Designing a minibinder against an AcrR family regulator

The site on this AcrR family transcriptional regulator from Bifidobacterium mixes aliphatic and aromatic side chains with asparagines and charged groups. A binder has to cover the greasy surface without burying polar atoms that have no partner. The structures and binding changes described here are a computational model's predictions, not experimental observations.

The target, possibly a single domain of the protein: MDDQQLDALHKIRVILRYSLTDAGHAKVTRAVEPSLDDPMTFSANMRFWREQLPQMWLQLIDEGAADGSIVTQYPREASQLLALLLNYWLLPHFYPASKAECRHRVQCLATMMEAIGVPLFDDELVELMVNSAIVACESDK

The starting 78-residue minibinder: SRTEIASALLKLLEQAVKENRVDDAIRLAKETHRVGGFPFNHDVIYALLNILEKQTSKDDKARIRAVIKEVAKTLGFG

The predicted pose of the binder on its target:
Amino acid sequence: MDDQQLDALHKIRVILRYSLTDAGHAKVTRAVEPSLDDPMTFSANMRFWREQLPQMWLQLIDEGAADGSIVTQYPREASQLLALLLNYWLLPHFYPASKAECRHRVQCLATMMEAIGVPLFDDELVELMVNSAIVACESDK
Amino acid sequence: SRTEIASALLKLLEQAVKENRVDDAIRLAKETHRVGGFPFNHDVIYALLNILEKQTSKDDKARIRAVIKEVAKTLGFG
Repeated sequence: MDDQQLDALHKIRVILRYSLTDAGHAKVTRAVEPSLDDPMTFSANMRFWREQLPQMWLQLIDEGAADGSIVTQYPREASQLLALLLNYWLLPHFYPASKAECRHRVQCLATMMEAIGVPLFDDELVELMVNSAIVACESDK
Repeated sequence: SRTEIASALLKLLEQAVKENRVDDAIRLAKETHRVGGFPFNHDVIYALLNILEKQTSKDDKARIRAVIKEVAKTLGFG
């Protein structure tokens, strides 16, 4: 149990569950999401999602390669896609969605990542993402 | 380490927010952001939102919002 939960794949899942369940995170997201309509703020964030967030994801994926919990031929591409898709494509500010459409997108992301050897989004995490304020589980989005 | 220093600065920021010390909160928010980088951005913004709610001064609100805007240039939603 501890070894399985402490490998890189499960460590990443723990990090995501914390982020998705933290009430402070949801409050911040709701407060700052409208600022993404400002071209300077959007451009700065797009550069951040392109240049910095992928490096964080790559470090985590490389840890999974080292301990065998993540086996992928596309570690750089997975890192870039996670940074982009989680912050742009799955953000309802940019792609408005009902809860049902959000579920379909999250399942699609889970399928794509599993297909390239990064099975990050298990069933529990998919449901958590669908139900969180960050992924547009809120009726007001 | 930078993470340990940023964590200590964040605790001081949270205390300044609890005590409604606006000038200190602004300074500590900027420093926590500078030292800790984007991993601390949500916590910094959360603290700033909490002290923003306590203000009636337009100048203080504008100063706090300016820091929030700067930190919001490096958001990670996932």

The binder meets the target with helix 3, helix 4 and a C-terminal loop. Each round makes replacements in the baseline, the best design so far, and is compared with it. Residues belong to the binder unless marked as the target's.

Round 1 tries F38Q in helix 3, where the phenylalanine rests on target F48, L53 and M56. The replacement is predicted to destabilize the complex and is dropped. Glutamine keeps only target F48, and the loop's contacts rearrange. A polar amide probably covers this hydrophobic patch less well than a ring.

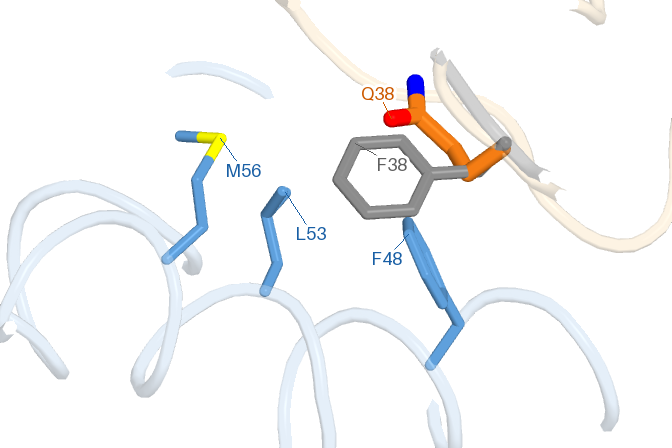
F38Q beside target F48, L53 and M56, with the old side chain gray, the new one orange and target residues blue. In every panel, a dashed line is a polar contact in that particular model; the discussion ignores those that don't recur across predictions.

In round 2, E53Y replaces a helix 3 glutamate that forms a salt bridge with target K27. It is predicted to destabilize the complex strongly, and the baseline stays. The model cannot place the variant reliably. Lost charge pairing is a plausible cause, as is the added bulk.

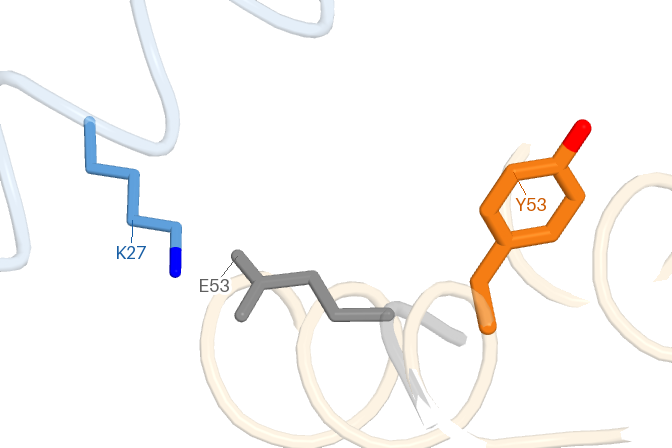
E53Y near target K27, overlaid on the baseline pose.

Round 3 combines I45A/K69R/L75K/G76T. I45 contacts target V28 and V32, while L75 lies against target V32 and N45 and makes backbone hydrogen bonds to target N45 and W49. K69 and G76 only graze the surface. Severe destabilization is predicted, and the set is discarded. No dependable pose emerges. Shrinking one hydrophobic side chain and charging another could both hurt, but the effects cannot be separated.

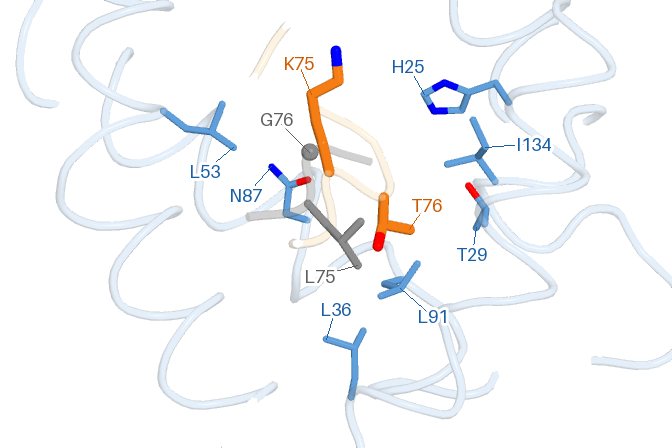
L75K and G76T overlaid on the baseline pose, near target H25, T29, L53 and N87.

Round 4 tests L49I/F77I. L49 sits against target K27, V28 and A31, and the loop's F77 against target T29, V32 and L91. The pair is predicted to destabilize the complex and is not kept. I49 retains the same partners, but I77 holds only its backbone bond to target N87, and backbone bonds from L75 to target N45 and G78 to target N87 disappear. The missing ring is the likelier cause, though it is not tested alone.

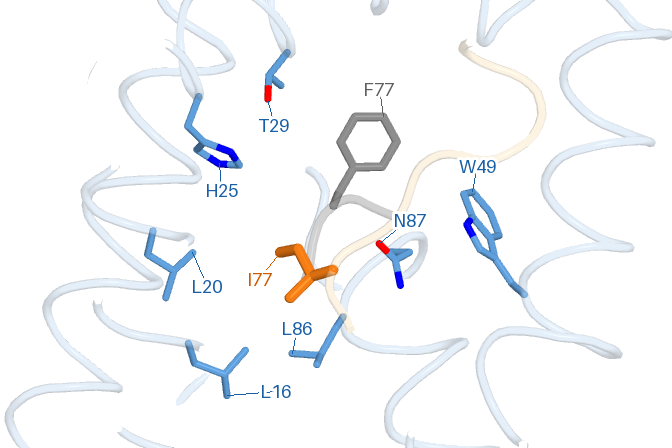
F77I among target H25, T29, W49 and N87.

Round 5 makes I45V/Y46P in helix 3, where I45 meets target V28 and V32 and Y46 covers target G24, K27 and V28. The model predicts a large destabilization, so the baseline stands. The binding pose is uncertain. Proline lacks a backbone NH and may disrupt the helix, while valine shortens its neighbor's reach.

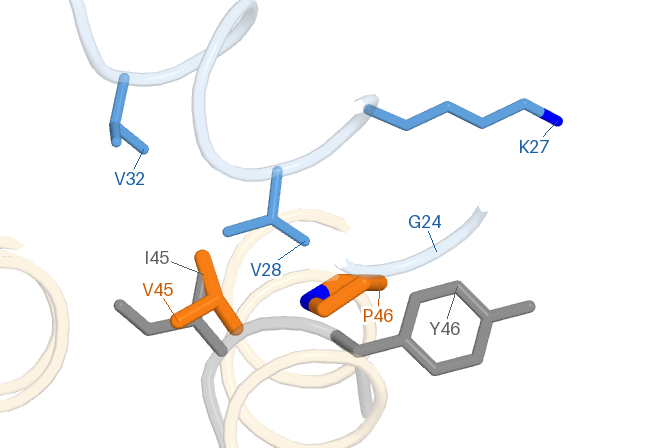
Y46P and I45V with target G24, K27, V28 and V32.

Round 6 brings F38M/I45V/Y46L/E53S, altering the helix 3 residues that face the target's F48 patch, its V28 surface and its K27 charge. The complex is predicted to be much less stable, and the variant is set aside. L46 keeps tyrosine's partners, but M38 reaches only target F48, V45 loses target V32, and S53 has no lasting contact. L75 also loses its backbone bonds. These losses probably add up.

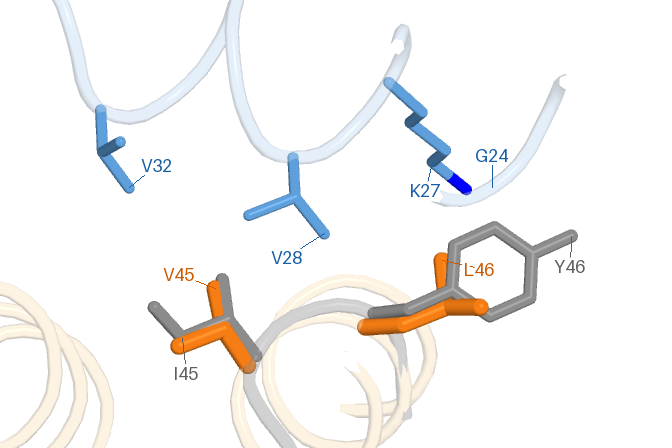
Y46L and I45V against target G24, K27, V28 and V32.

In round 7, N50Q lengthens a helix 3 amide that hydrogen-bonds to target K27. Predicted stability is essentially unchanged, and N50 stays. Glutamine makes no persistent contact, which suggests that the original bond contributes little.

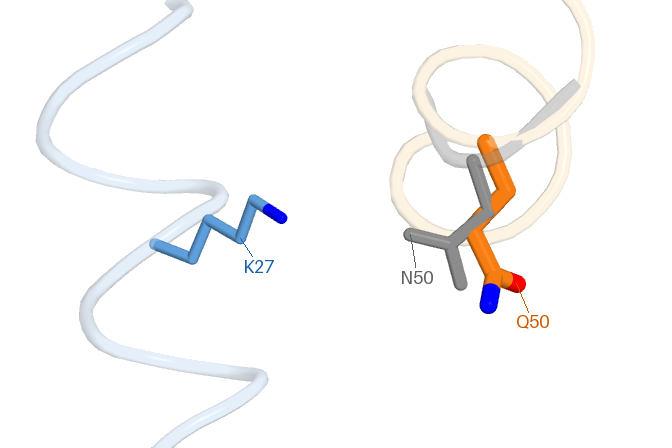
N50Q beside target K27.

Round 8 pairs Y46S/A72P. Y46 lies over target G24, K27 and V28, and the backbone of A72, in helix 4, bonds to target N45. This is predicted to destabilize the complex and is not adopted. The binder shifts: S46 hardly reaches target V28, P72 meets target F48, and K73 takes over the bond to target N45. I45 loses target V32, and L49 and N50 lose target K27. Proline may be reshaping the helix end, but serine could contribute too.

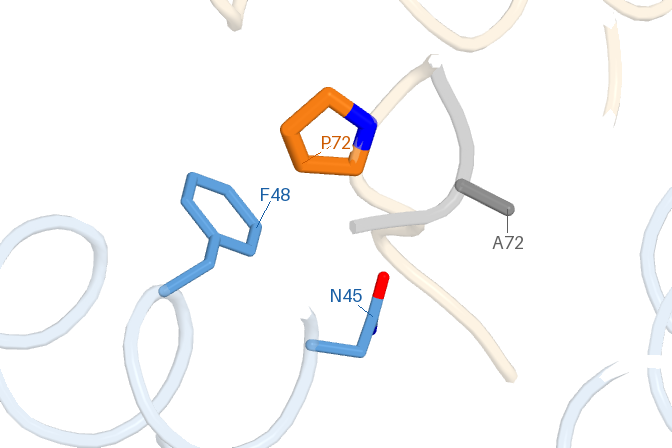
A72P with target N45 and F48, the old binder overlaid on the new pose.

Round 9 tries G78I at the C-terminus, where glycine offers only a backbone hydrogen bond to target N87. The replacement is predicted to stabilize the complex and enters the baseline. Isoleucine keeps that bond and nestles against target L86 and I134. The gain probably comes from covering hydrophobic surface that glycine leaves unused.

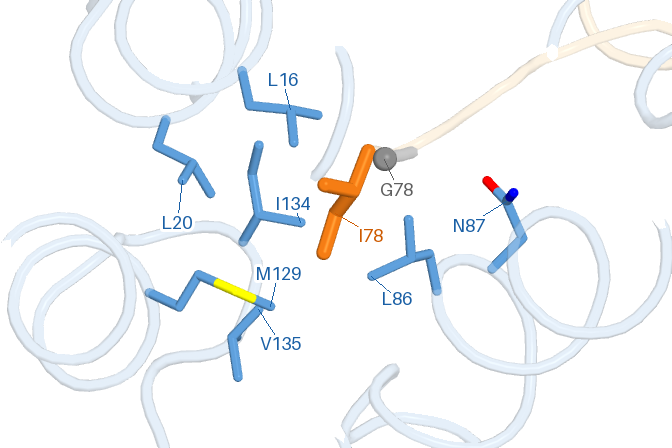
G78I among target L16, L20, L86, N87, M129, I134 and V135.

Round 10 applies K69F/K73R to helix 4. K69 brushes target D38 and T41, and K73 leans on target A44. The prediction is a sharp loss of stability, so both lysines remain. Without a trustworthy pose, the contacts offer no explanation, although a phenyl ring could be a poor neighbor for the target's aspartate.

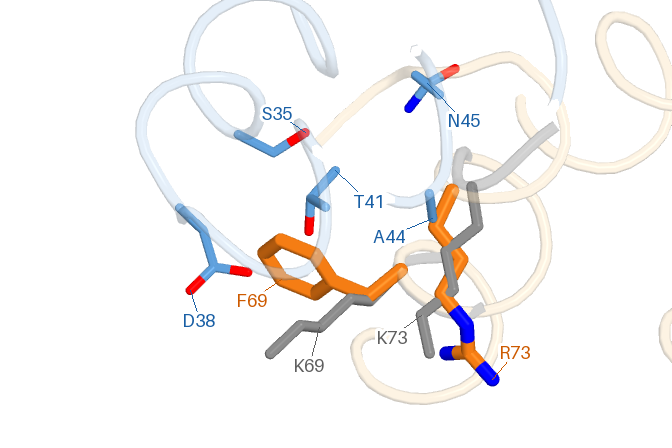
K73R and K69F overlaid on the baseline pose, near target D38, T41, A44 and N45.

Round 11 tests H42Q/I68M/K69Y/A72L. H42, in helix 3, contacts target H25 and V28. I68 skims target V32, K69 skims target D38 and T41, and A72 touches target V32 while bonding to target N45. Together they are predicted to destabilize the complex greatly, and none is kept. The pose is unresolved. Larger side chains may crowd the face of helix 4.

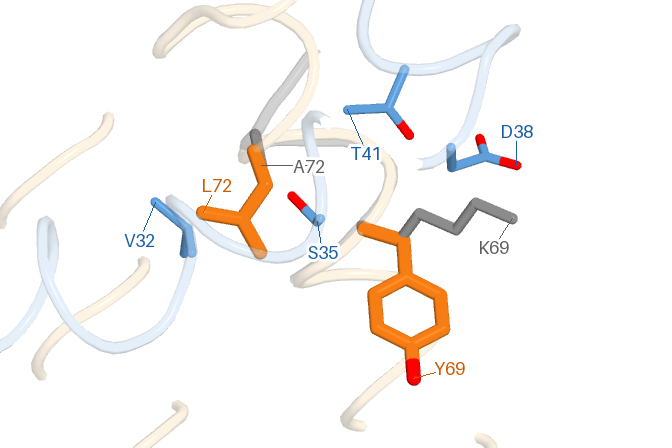
K69Y and A72L overlaid on the baseline pose, near target V32, S35, D38 and T41.

In round 12, E53M/K69Y removes two charges. In this baseline E53 only just reaches target K27, and K69 remains at the edge of target D38 and T41. Strong destabilization is predicted, and the baseline holds. No reliable pose results. Such light contacts explain little, though attraction between opposite charges can act without close packing.

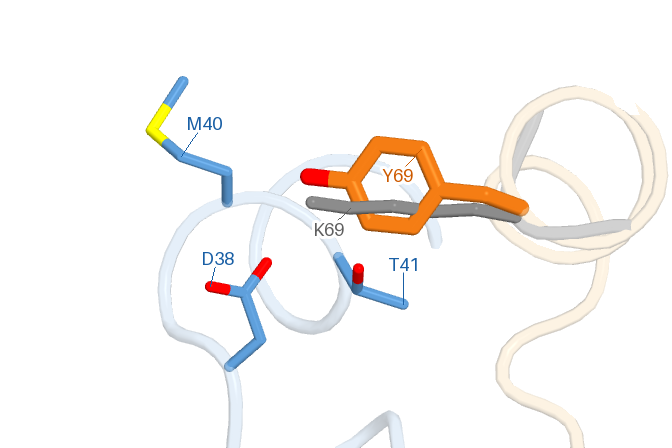
K69Y overlaid on the baseline pose, near target D38, M40 and T41.

Round 13 combines L49S/E53L/F77Y/I78L. L49 contacts target V28 and A31, and E53 lies near target K27. F77 now sits among target T29, V32, L36, W49 and L91, with I78 against target L86 and I134. The set is predicted to destabilize the complex heavily and is dropped. Its placement is uncertain. Lost packing and charge on helix 3 could be responsible, so the loop replacements cannot be judged individually.

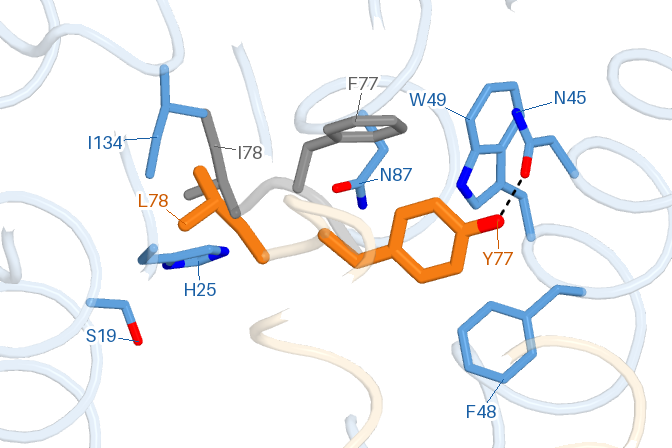
F77Y and I78L with target H25, W49, N87 and I134.

Round 14 makes Y46N/A72Y, replacing the ring over target G24, K27 and V28 and the small residue beside target V32 and N45. A far less stable complex is predicted, and the pair is rejected. Y72 adds packing on target S35 and T41 and a hydrogen bond to target S35, but N46 makes only glancing contact and I45 loses target V32. New contacts need not mean a better fit, and the bulk at 72 may disturb how the helices sit.

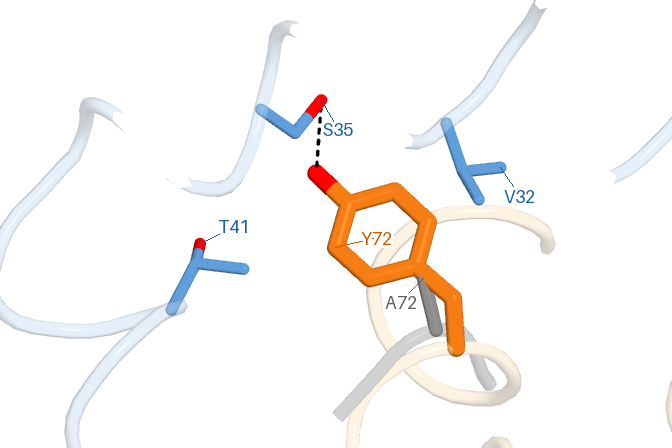
A72Y beside target V32, S35 and T41.

Round 15 tries Y46E/F77Y. Y46 again starts on target G24, K27 and V28, and F77 in the pocket that includes target V32, W49 and L91. The pair is predicted to stabilize the complex and becomes part of the baseline. Y77 keeps the ring's packing and adds target E33, though a backbone bond to target H25 goes. E46 touches only target G24 and sits near the like-charged target D22, while I45 loses target V32. A better-filled pocket may outweigh these apparent costs, but neither replacement is isolated.

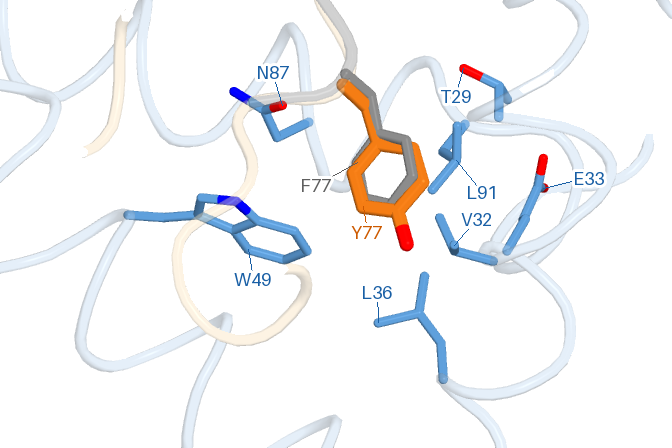
F77Y among target T29, V32, E33, L36, W49, N87 and L91.

Round 16 tests F38L/K73R, with F38 on target F48, L53 and M56 and K73 on target A44. The model predicts destabilization, leaving the baseline as it is. R73 keeps its contact, but L38 loses target L53. Y77 regains its backbone bond to target H25 as L75 loses one to target N45. Like glutamine and methionine, leucine covers less of the patch, which may explain the result.

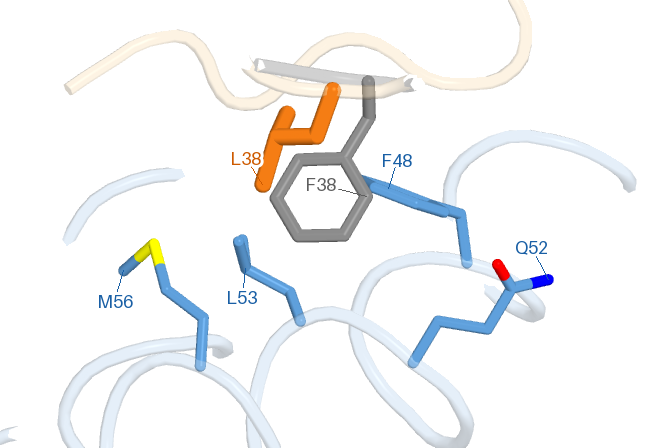
F38L beside target F48, Q52, L53 and M56.

Round 17 introduces E4R/H42N/K58E/G76A. E4 in helix 1 and K58 in helix 4 make no lasting target contact. H42 hydrogen-bonds to target H25 and touches target V28, while the loop's G76 grazes target F48, W49, L53 and N87. The combination is predicted to stabilize the complex, and all four are carried forward. A76 now packs against target L53, N42 keeps only packing on target H25, and I78 loses a contact with target V135. Alanine may fill a small gap and stiffen the loop, but the credit cannot be assigned.

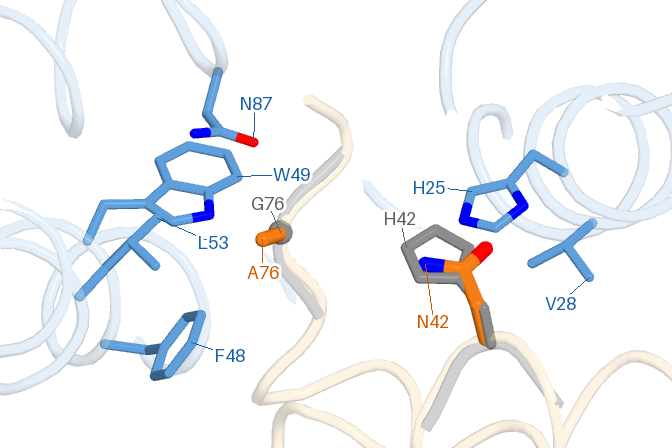
G76A and H42N with target H25, V28, F48, W49, L53 and N87.

Round 18 makes I45T/L49I/K73E/Y77E. I45 and L49 flank target V28, K73 rests on target A44 and bonds through its backbone to target N45, and Y77 fills the pocket by target W49 and L91. The set is predicted to destabilize the complex drastically and is discarded. No credible pose is found. Putting a carboxylate in a largely hydrophobic pocket is a likely cost, among several possible ones.

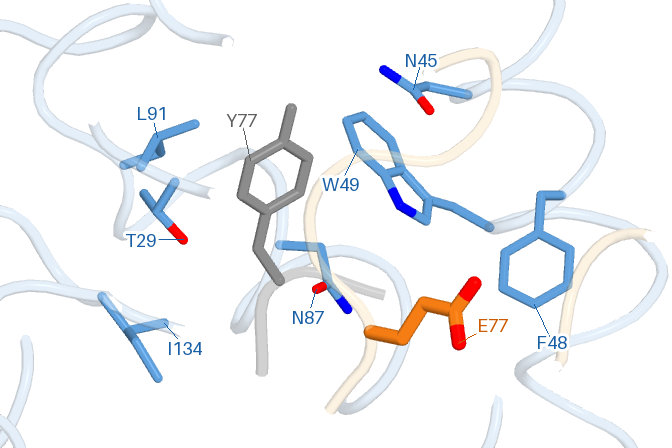
Y77E with target T29, N45, F48, W49, N87 and L91.

The best design is the baseline from round 17, carrying E4R/H42N/Y46E/K58E/G76A/F77Y/G78I. It is predicted to form a much more stable complex than the starting design, with a confidently modelled interface.

Its sequence: SRTRIASALLKLLEQAVKENRVDDAIRLAKETHRVGGFPFNNDVIEALLNILEKQTSEDDKARIRAVIKEVAKTLAYI

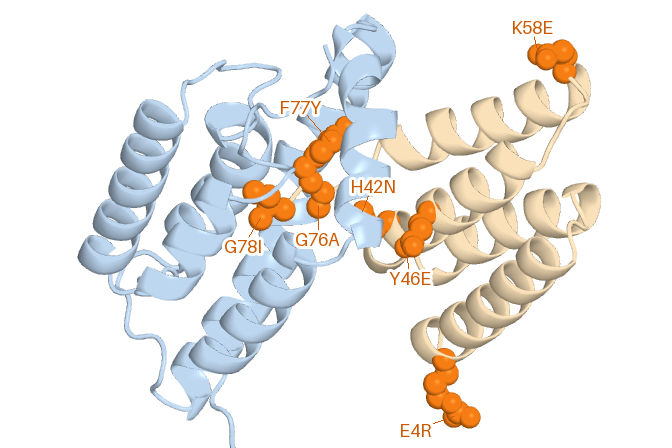
The final complex, with the target pale blue, the binder pale orange and side chains that differ from the start as orange spheres.

For this target, the predictions favor a loop that fills hydrophobic space while its backbone bonds to target N45, W49 and N87. That means an aromatic ring at 77, an isoleucine at 78 against target L86 and I134, and a small residue at 76. On helix 3 they favor phenylalanine at 38 over target F48, L53 and M56, aliphatic side chains at 45 and 49 around target V28, and glutamate at 53 facing target K27. Position 50 accepts either amide, and 42 and 46 can be polar in the right combination.

The predictions disfavor polar or smaller residues at 38, loss of the ring at 77 or the charge at 53, prolines in the contacting helices, and aromatic or other bulky replacements at 69 and 72. Most of these preferences rest on combined replacements. The cleanest evidence comes from the single ones at 38, 50, 53 and 78.